# Side-chain substitutions in a nanobody against a methyltransferase-family protein

A lone tyrosine stands among glutamates and aliphatic side chains on a mostly helical patch of the target, a methylated-DNA-[protein]-cysteine S-methyltransferase DNA binding domain-containing protein from Actinomycetes.

Target sequence: MDARRELIIERVLRCVELVPPGRVASYGAIAAICGIGPRQVGSIMRHYGSGVPWWRITSHAGDIGGDHHDAARPIWAEEGIELKPNGLGCRYADYAADMAELERRWREAIADLPDPDAVDLDASA

Starting nanobody: QLQLVESGGGLVQAGGSMRLSCAASRNVFTDDVGWHRQAPGKQRELVAKISIGTTSYADSVKGRFTISRDNTKNTVYLQMNSLKVEDTAVYYCAARSRSSPEVYWGQGTQVTVSS

Structure prediction before any mutation:
Amino acid sequence: MDARRELIIERVLRCVELVPPGRVASYGAIAAICGIGPRQVGSIMRHYGSGVPWWRITSHAGDIGGDHHDAARPIWAEEGIELKPNGLGCRYADYAADMAELERRWREAIADLPDPDAVDLDASA
Amino acid sequence: QLQLVESGGGLVQAGGSMRLSCAASRNVFTDDVGWHRQAPGKQRELVAKISIGTTSYADSVKGRFTISRDNTKNTVYLQMNSLKVEDTAVYYCAARSRSSPEVYWGQGTQVTVSS
């Protein structure tokens, strides 16, 4: 895995870490903040997301995909996120994080990281 | 639980080289992994750290030491070149996962640099 790809992964993981307890963000919202596609965010979360608050990242409808919704339920109960009748997620509009504030905090949180575009010319690592 | 086991320490002449290894009991790609050292009578100090997309070094070792990792072996390395007597210490591997503030430590490996 090259250095540029690793920095993109870290930028996404730090964004997810900043979603507050009791709030959610869609894969699309994280993607828009980080400047990548939603499918790329999904792939990063599947492979590297176990150490970040993955239960706060949902579809645009507020659903958690796959078998992860069973693991998310007790954590959502602790954070005050109520399930929709379908049992697969929450009402996104009720719990969506403030995206402008999330982006502002994210820009501060990644200030110590090299620019991913600057490292692709130095890709010998 | 994360277990870390250091190896590769020993006796080396000043000006020589040595590579330390830190074998982890699981993949540590998303963790912050660092090497610390403690000389007798001195405080433990961070020597080098590797995170996703970044490495950092103490000023005293820049240009001489290189931290790296092999994710297929769950191992983090410290390559130490141009060793000085002042580098004599017990070297510890440490890791911090993203999900917890807790730091996990290895048992340490002695590095002795003789003149």
């Amino acid at each position: 895995m090259d250095a540029r790809r690793e920095l993109i992964i870290e930028r996404v993981l730090r964004c997810v870490e900043l979603v507050p307890p009791g709030r959610v963000a869609s894969y699309g919202a994280i993607a828009a903040i980080c400047g990548i596609g939603p499918r790329q965010v999904g792939s990063i979360m599947r492979h590297y997301g176990s150490g970040v608050p993955w239960w706060r990242i949902t579809s645009h409808a507020g659903d958690i995909g796959g078998d992860h919704h069973d693991a998310a339920r007790p954590i959502w109960a602790e954070e005050g996120i109520e399930l929709k009748p379908n049992g697969l997620g929450c009402r996104y509009a009720d719990y969506a994080a403030d995206m402008a504030e999330l982006e502002r905090r994210w820009r501060e949180a990644i200030a110590d990281l090299p620019d991913p575009d600057a490292v692709d010319l130095d890709a010998s690592a | 639980q994360l277990q870390l086991v250091e190896s590769g320490g020993g006796l080396v002449q000043a000006g020589g080289s040595m590579r330390l290894s830190c074998a982890a009991s699981r993949n540590v790609f998303t963790d912050d992994v660092g090497w610390h050292r403690q000389a007798p009578g001195k405080q433990r100090e961070l020597v080098a750290k590797i995170s996703i997309g970044t490495t950092s070094y103490a000023d005293s070792v820049k240009g001489r030491f290189t931290i790296s990792r092999d994710n297929t072996k769950n191992t983090v390395y410290l390559q130490m070149n141009s060793l000085k007597v002042e580098d004599t210490a017990v070297y510890y591997c440490a890791a911090r996962s993203r999900s917890s503030p807790e730091v996990y430590w290895g048992q340490g490996t002695q590095v002795t640099v003789s003149s």

All structures and binding changes here come from computer prediction, with nothing measured at the bench. Numbering runs sequentially along each chain.

At the start, the nanobody's Arg98 forms salt bridges with target Glu10 and Glu17, and its framework Arg69 pairs with target Glu6. Binder residues Phe29, Thr30, Ile52 and Ser99 supply packing. Each variant is built on, and compared with, the best design so far: the incumbent.

## Lysine in place of Ser97, asparagine in place of Ser99

This CDR3 pair comes out ahead in the prediction and is carried forward. Ser99 only rests against target Gly51, whereas Asn99 hydrogen-bonds to that residue's backbone and to target Glu17. Ser97 has no stable partner, and Lys97 just grazes target Ser50 and Gly51. The hydrogen bonds are a plausible source of the gain, though this variant cannot apportion credit.

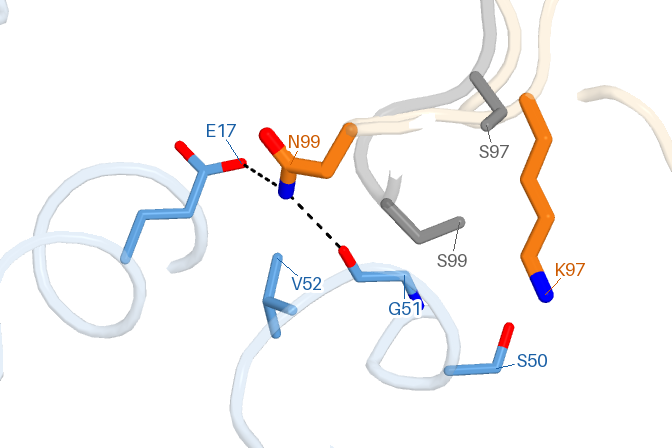
Lys97 and Asn99 (orange) replace serines (gray) near target Glu17, Ser50 and Gly51 (blue). Dashes in these pictures mark polar contacts in a single prediction; the text follows the consensus of the predictions, so the two can differ.

## Asparagine in place of Ile52, glutamate in place of Arg98

The variant scores far below the incumbent. Ile52, in CDR2, normally lies against target Glu6 and Glu10, while Arg98 bridges Glu10 and Glu17. No reliable binding geometry emerges after the change. A carboxylate facing glutamates would probably be repelled, but lost packing at position 52 may also contribute.

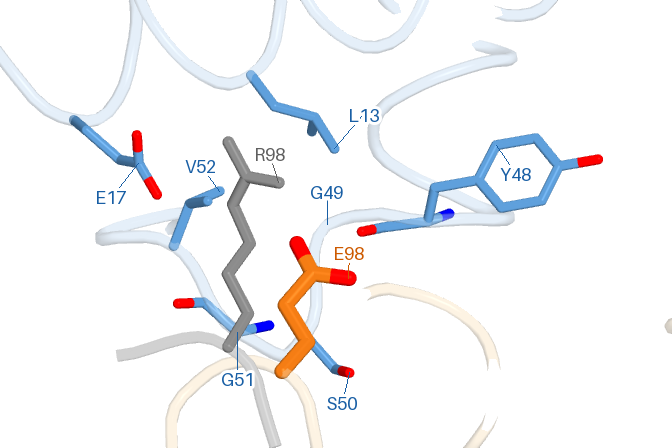
Glutamate in place of Arg98, overlaid on the incumbent's pose near target Leu13 and Glu17.

## Tyrosine in place of Asn99

The result is a large predicted loss. Asparagine's compact amide links target Glu17 and the Gly51 backbone; with tyrosine, the nanobody's placement becomes uncertain. The ring probably needs too much room and holds its hydroxyl too far out to make the same bonds.

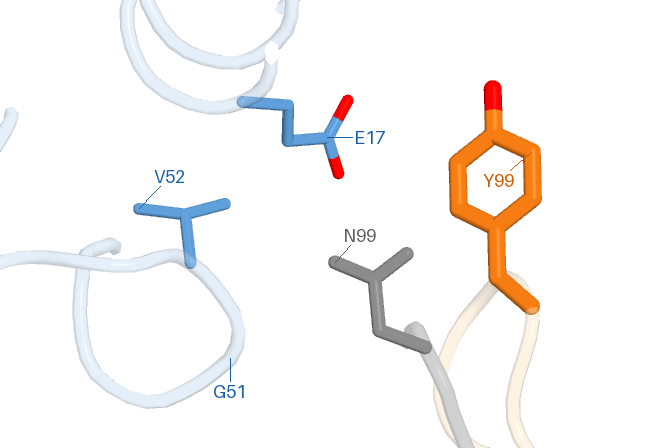
Tyrosine in place of Asn99, overlaid on the incumbent's pose beside target Glu17 and Gly51.

## Leucine in place of Phe29

Predicted affinity is much higher, and this CDR1 substitution joins the incumbent. Phenylalanine contacts target Glu6, Ile9 and Tyr48, and leucine gives up Ile9. Elsewhere, however, binder Thr30 now reaches target Leu13, and binder Ile52 reaches target Leu7. The smaller hydrophobic residue may let the loops settle closer, a reason to inspect the whole interface after any substitution.

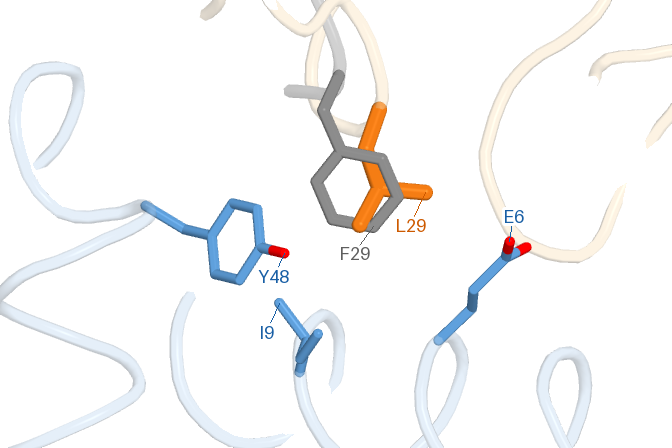
Leucine in place of Phe29, with target Glu6, Ile9 and Tyr48.

## Serine in place of Asn99

Returning to serine is strongly disfavored by the calculation. It keeps a hydrogen bond to the backbone of target Gly51 but loses the one to Glu17, presumably because it is too short to span both. With Lys97 unchanged, this comparison shows that Asn99 matters in its own right.

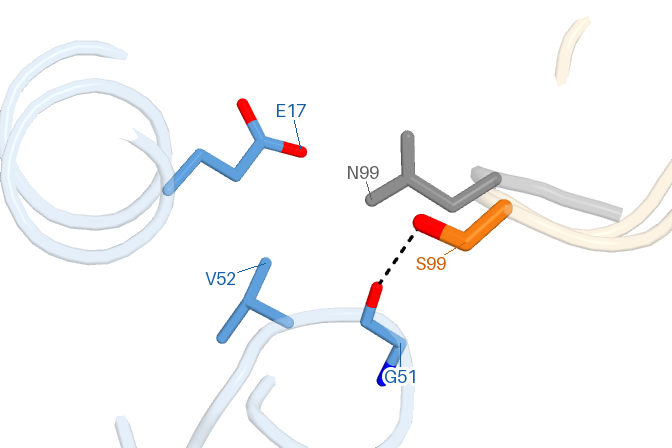
Serine in place of Asn99, with target Glu17 and Gly51.

## Leucine in place of Arg98, valine in place of Asn99

This pair finishes far behind in the prediction, and its bound arrangement is unresolved. Neither hydrocarbon side chain can reproduce CDR3's salt bridges or hydrogen bonds, which likely leaves target Glu10 and Glu17 short of polar partners.

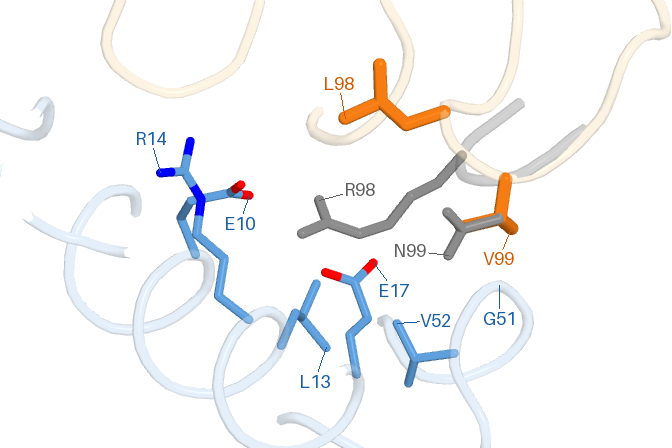
Leucine and valine in place of Arg98 and Asn99, superimposed on the incumbent's pose near target Glu10, Glu17 and Gly51.

## Tryptophan in place of Ile52, tyrosine in place of Asn99

A large predicted loss follows, without a dependable model of the complex. Tryptophan may crowd target Glu6, Leu7 and Glu10, where isoleucine fits. Yet Tyr99 is heavily disfavored alone in an earlier variant, so little can be concluded about position 52.

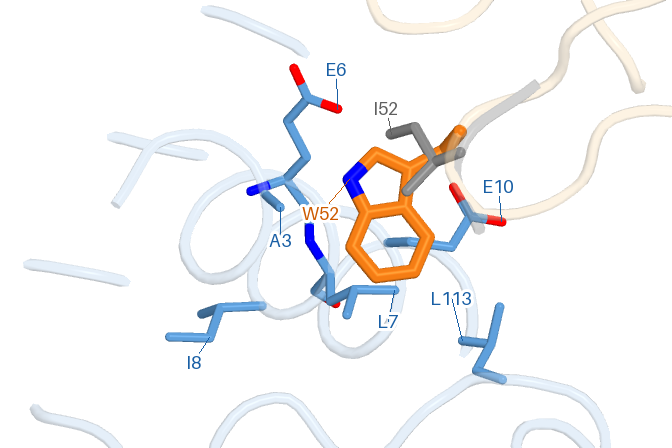
Tryptophan in place of Ile52, superimposed on the incumbent's pose near target Glu6, Leu7 and Glu10.

## Aspartate in place of Gly53

Predicted affinity is much lower. Gly53, in CDR2, only brushes target Leu7, Leu113 and Pro114, and the variant cannot be placed with confidence. Aspartate would bring a negative charge near these nonpolar residues and target Glu10, probably a poor match for both.

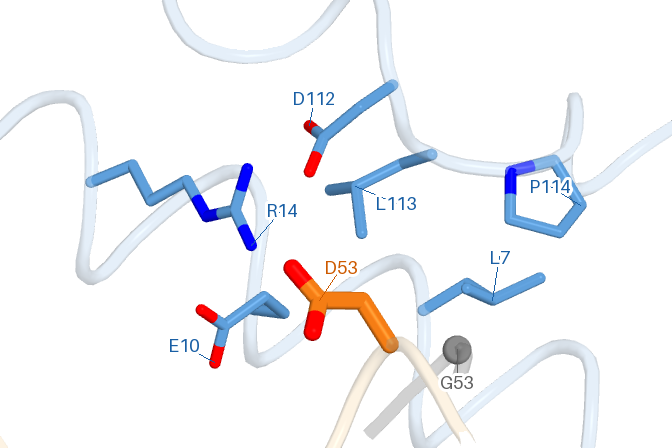
Aspartate in place of Gly53, laid onto the incumbent's pose among target Leu7, Glu10 and Leu113.

## Isoleucine in place of Leu29, glutamine in place of Arg98

The calculation strongly disfavors this combination and leaves its contacts uncertain. Glutamine is polar but lacks the charge to form salt bridges with target Glu10 and Glu17. Isoleucine branches nearer the backbone than leucine and may fit differently against target Tyr48. Either substitution could be responsible.

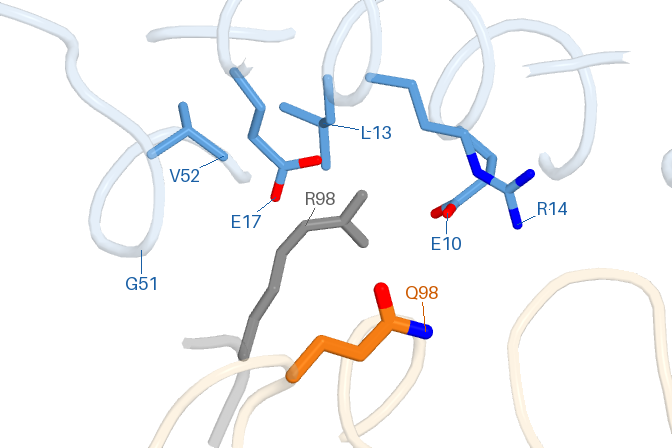
Glutamine in place of Arg98, laid onto the incumbent's pose near target Glu10, Leu13 and Glu17.

## Arginine in place of Leu29

This variant scores far below the incumbent. Leucine sits against target Glu6 and Tyr48, and although arginine could in principle pair with the glutamate, no trustworthy pose results. Compact nonpolar packing seems to count for more here than opposite charge.

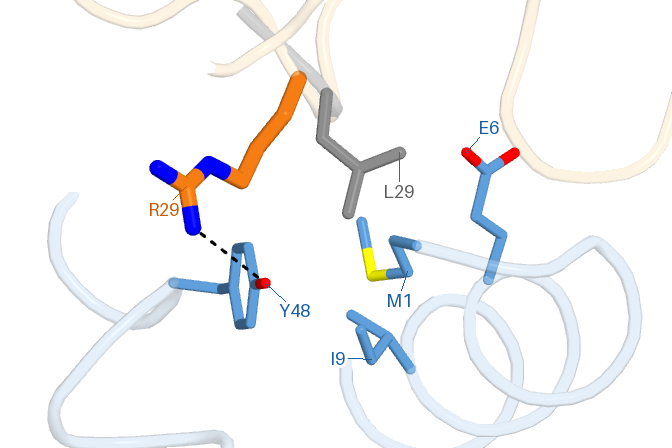
Arginine in place of Leu29, with target Glu6, Ile9 and Tyr48.

## Lysine in place of Leu29, tyrosine in place of Gly53

Together these come out far behind in the prediction, with no settled orientation on the target. Lysine puts a charge where leucine meets target Tyr48, and tyrosine may overfill the space beside target Leu7 and Leu113. Their effects cannot be separated.

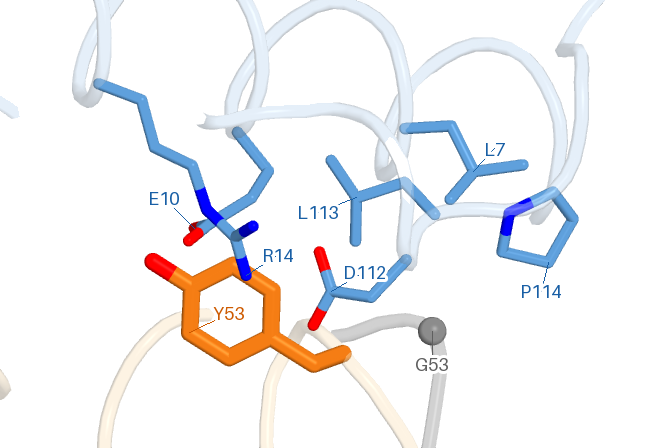
Tyrosine in place of Gly53, overlaid on the incumbent's pose near target Leu7, Glu10 and Leu113.

## Aspartate in place of Lys97

Reversing this charge brings a large predicted loss. Lysine only skims target Ser50 and Gly51, and aspartate makes no persistent contact, so the contacts do not explain a drop this big. Longer-range repulsion from the acidic site is one possibility.

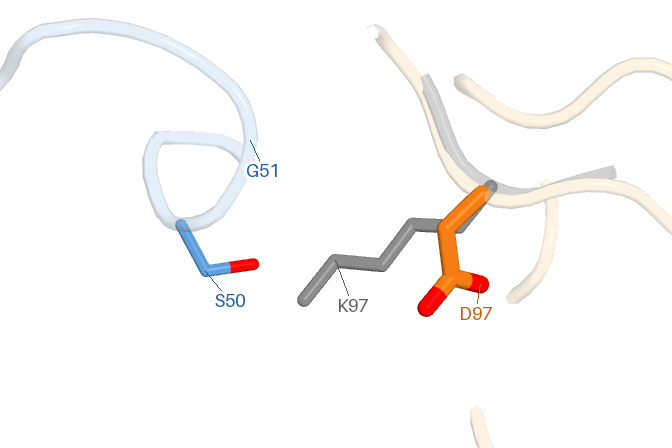
Aspartate in place of Lys97, with target Ser50 and Gly51.

## Tryptophan in place of Arg98

Predicted affinity falls sharply, and the binding geometry becomes unclear. Tryptophan might cover target Leu13, as arginine does, but cannot supply the salt bridges to Glu10 and Glu17. This single substitution isolates position 98 and suggests that bulk cannot stand in for positive charge.

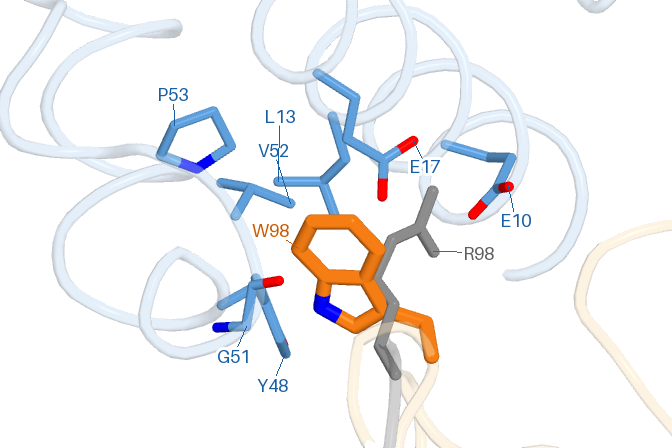
Tryptophan in place of Arg98, superimposed on the incumbent's pose near target Glu10, Leu13 and Glu17.

## Tryptophan in place of Leu29

The substitution is heavily disfavored by the calculation, which finds no convincing placement. An indole is probably too large for leucine's spot against target Glu6 and Tyr48, consistent with phenylalanine also trailing leucine.

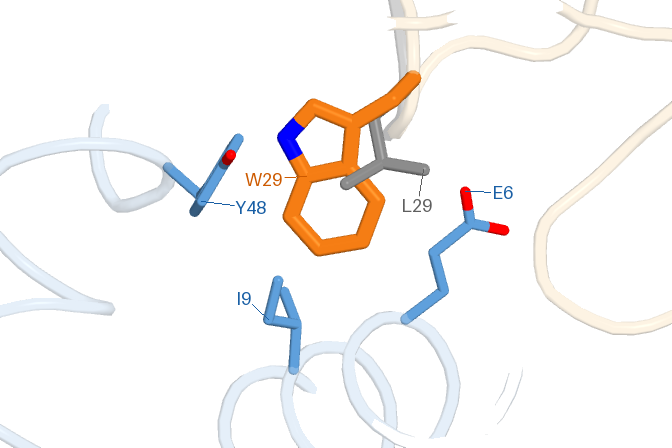
Tryptophan in place of Leu29, laid onto the incumbent's pose beside target Glu6, Ile9 and Tyr48.

## Valine in place of Gly53

This variant gives a predicted gain and becomes the incumbent. Where glycine hardly reaches the surface, valine nestles against target Leu7, Glu10 and Leu113. Binder Ile52 meanwhile trades its contact with target Leu7 for Ile9. A modest, uncharged side chain appears to fill space that glycine leaves empty.

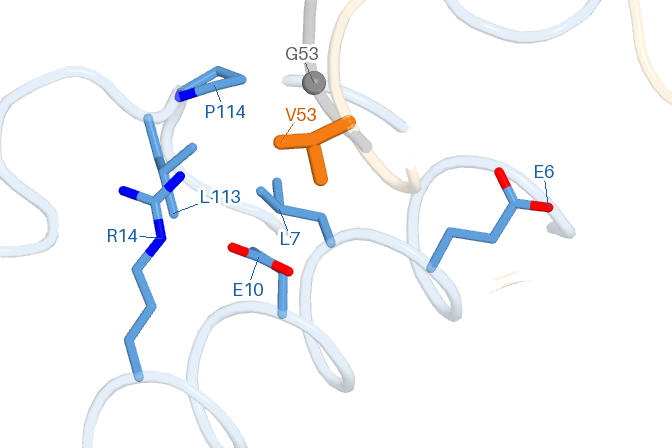
Valine in place of Gly53, with target Leu7, Glu10 and Leu113.

## Alanine in place of Val53

Alanine scores below the incumbent, so valine stays. Packing against target Leu7 and Glu10 disappears, leaving a glancing contact with Leu113. A methyl group is apparently too small for this space.

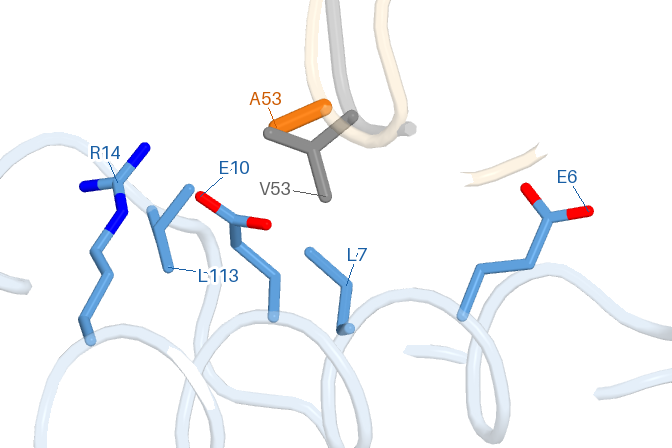
Alanine in place of Val53, with target Leu7, Glu10 and Leu113.

## The resulting design and what the target wants

The best design carries Leu29, Val53, Lys97 and Asn99, and comes out far ahead of the start in the prediction, with a confidently modelled interface.

Final nanobody: QLQLVESGGGLVQAGGSMRLSCAASRNVLTDDVGWHRQAPGKQRELVAKISIVTTSYADSVKGRFTISRDNTKNTVYLQMNSLKVEDTAVYYCAARKRNSPEVYWGQGTQVTVSS

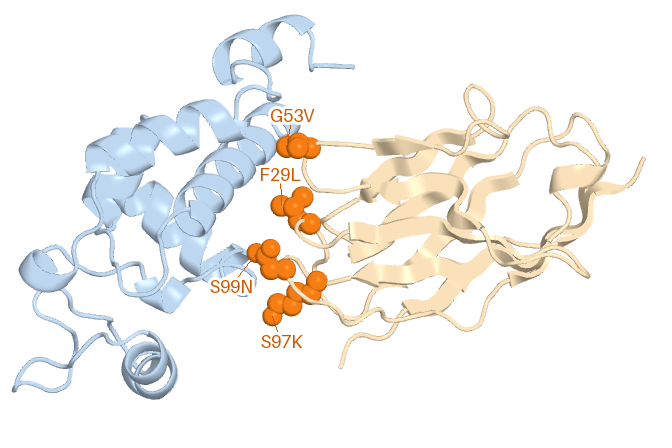
The final complex, with the target pale blue, the nanobody pale orange and the substituted side chains as orange spheres.

The predictions favor a binder that gives the target's glutamates polar partners. Binder Arg98 bridges target Glu10 and Glu17 despite the like charge of target Arg14 nearby, and binder Asn99 links Glu17 to the target's Gly51 backbone. Framework Arg69 and Asn71 engage target Glu6, though neither is varied. In the final model, binder Lys97 also hydrogen-bonds to target Ser50.

Around these polar contacts, the calculation favors medium-sized aliphatic side chains: leucine at 29 against target Tyr48, and valine at 53 against target Leu7 and Leu113. Binder Thr30 and Ile52 add packing, but no variant isolates their contributions.

The predictions argue against giving up Arg98, exchanging Asn99 for a shorter or aromatic residue, placing an acid at 53 or 97, and putting an aromatic ring or a positive charge at 29.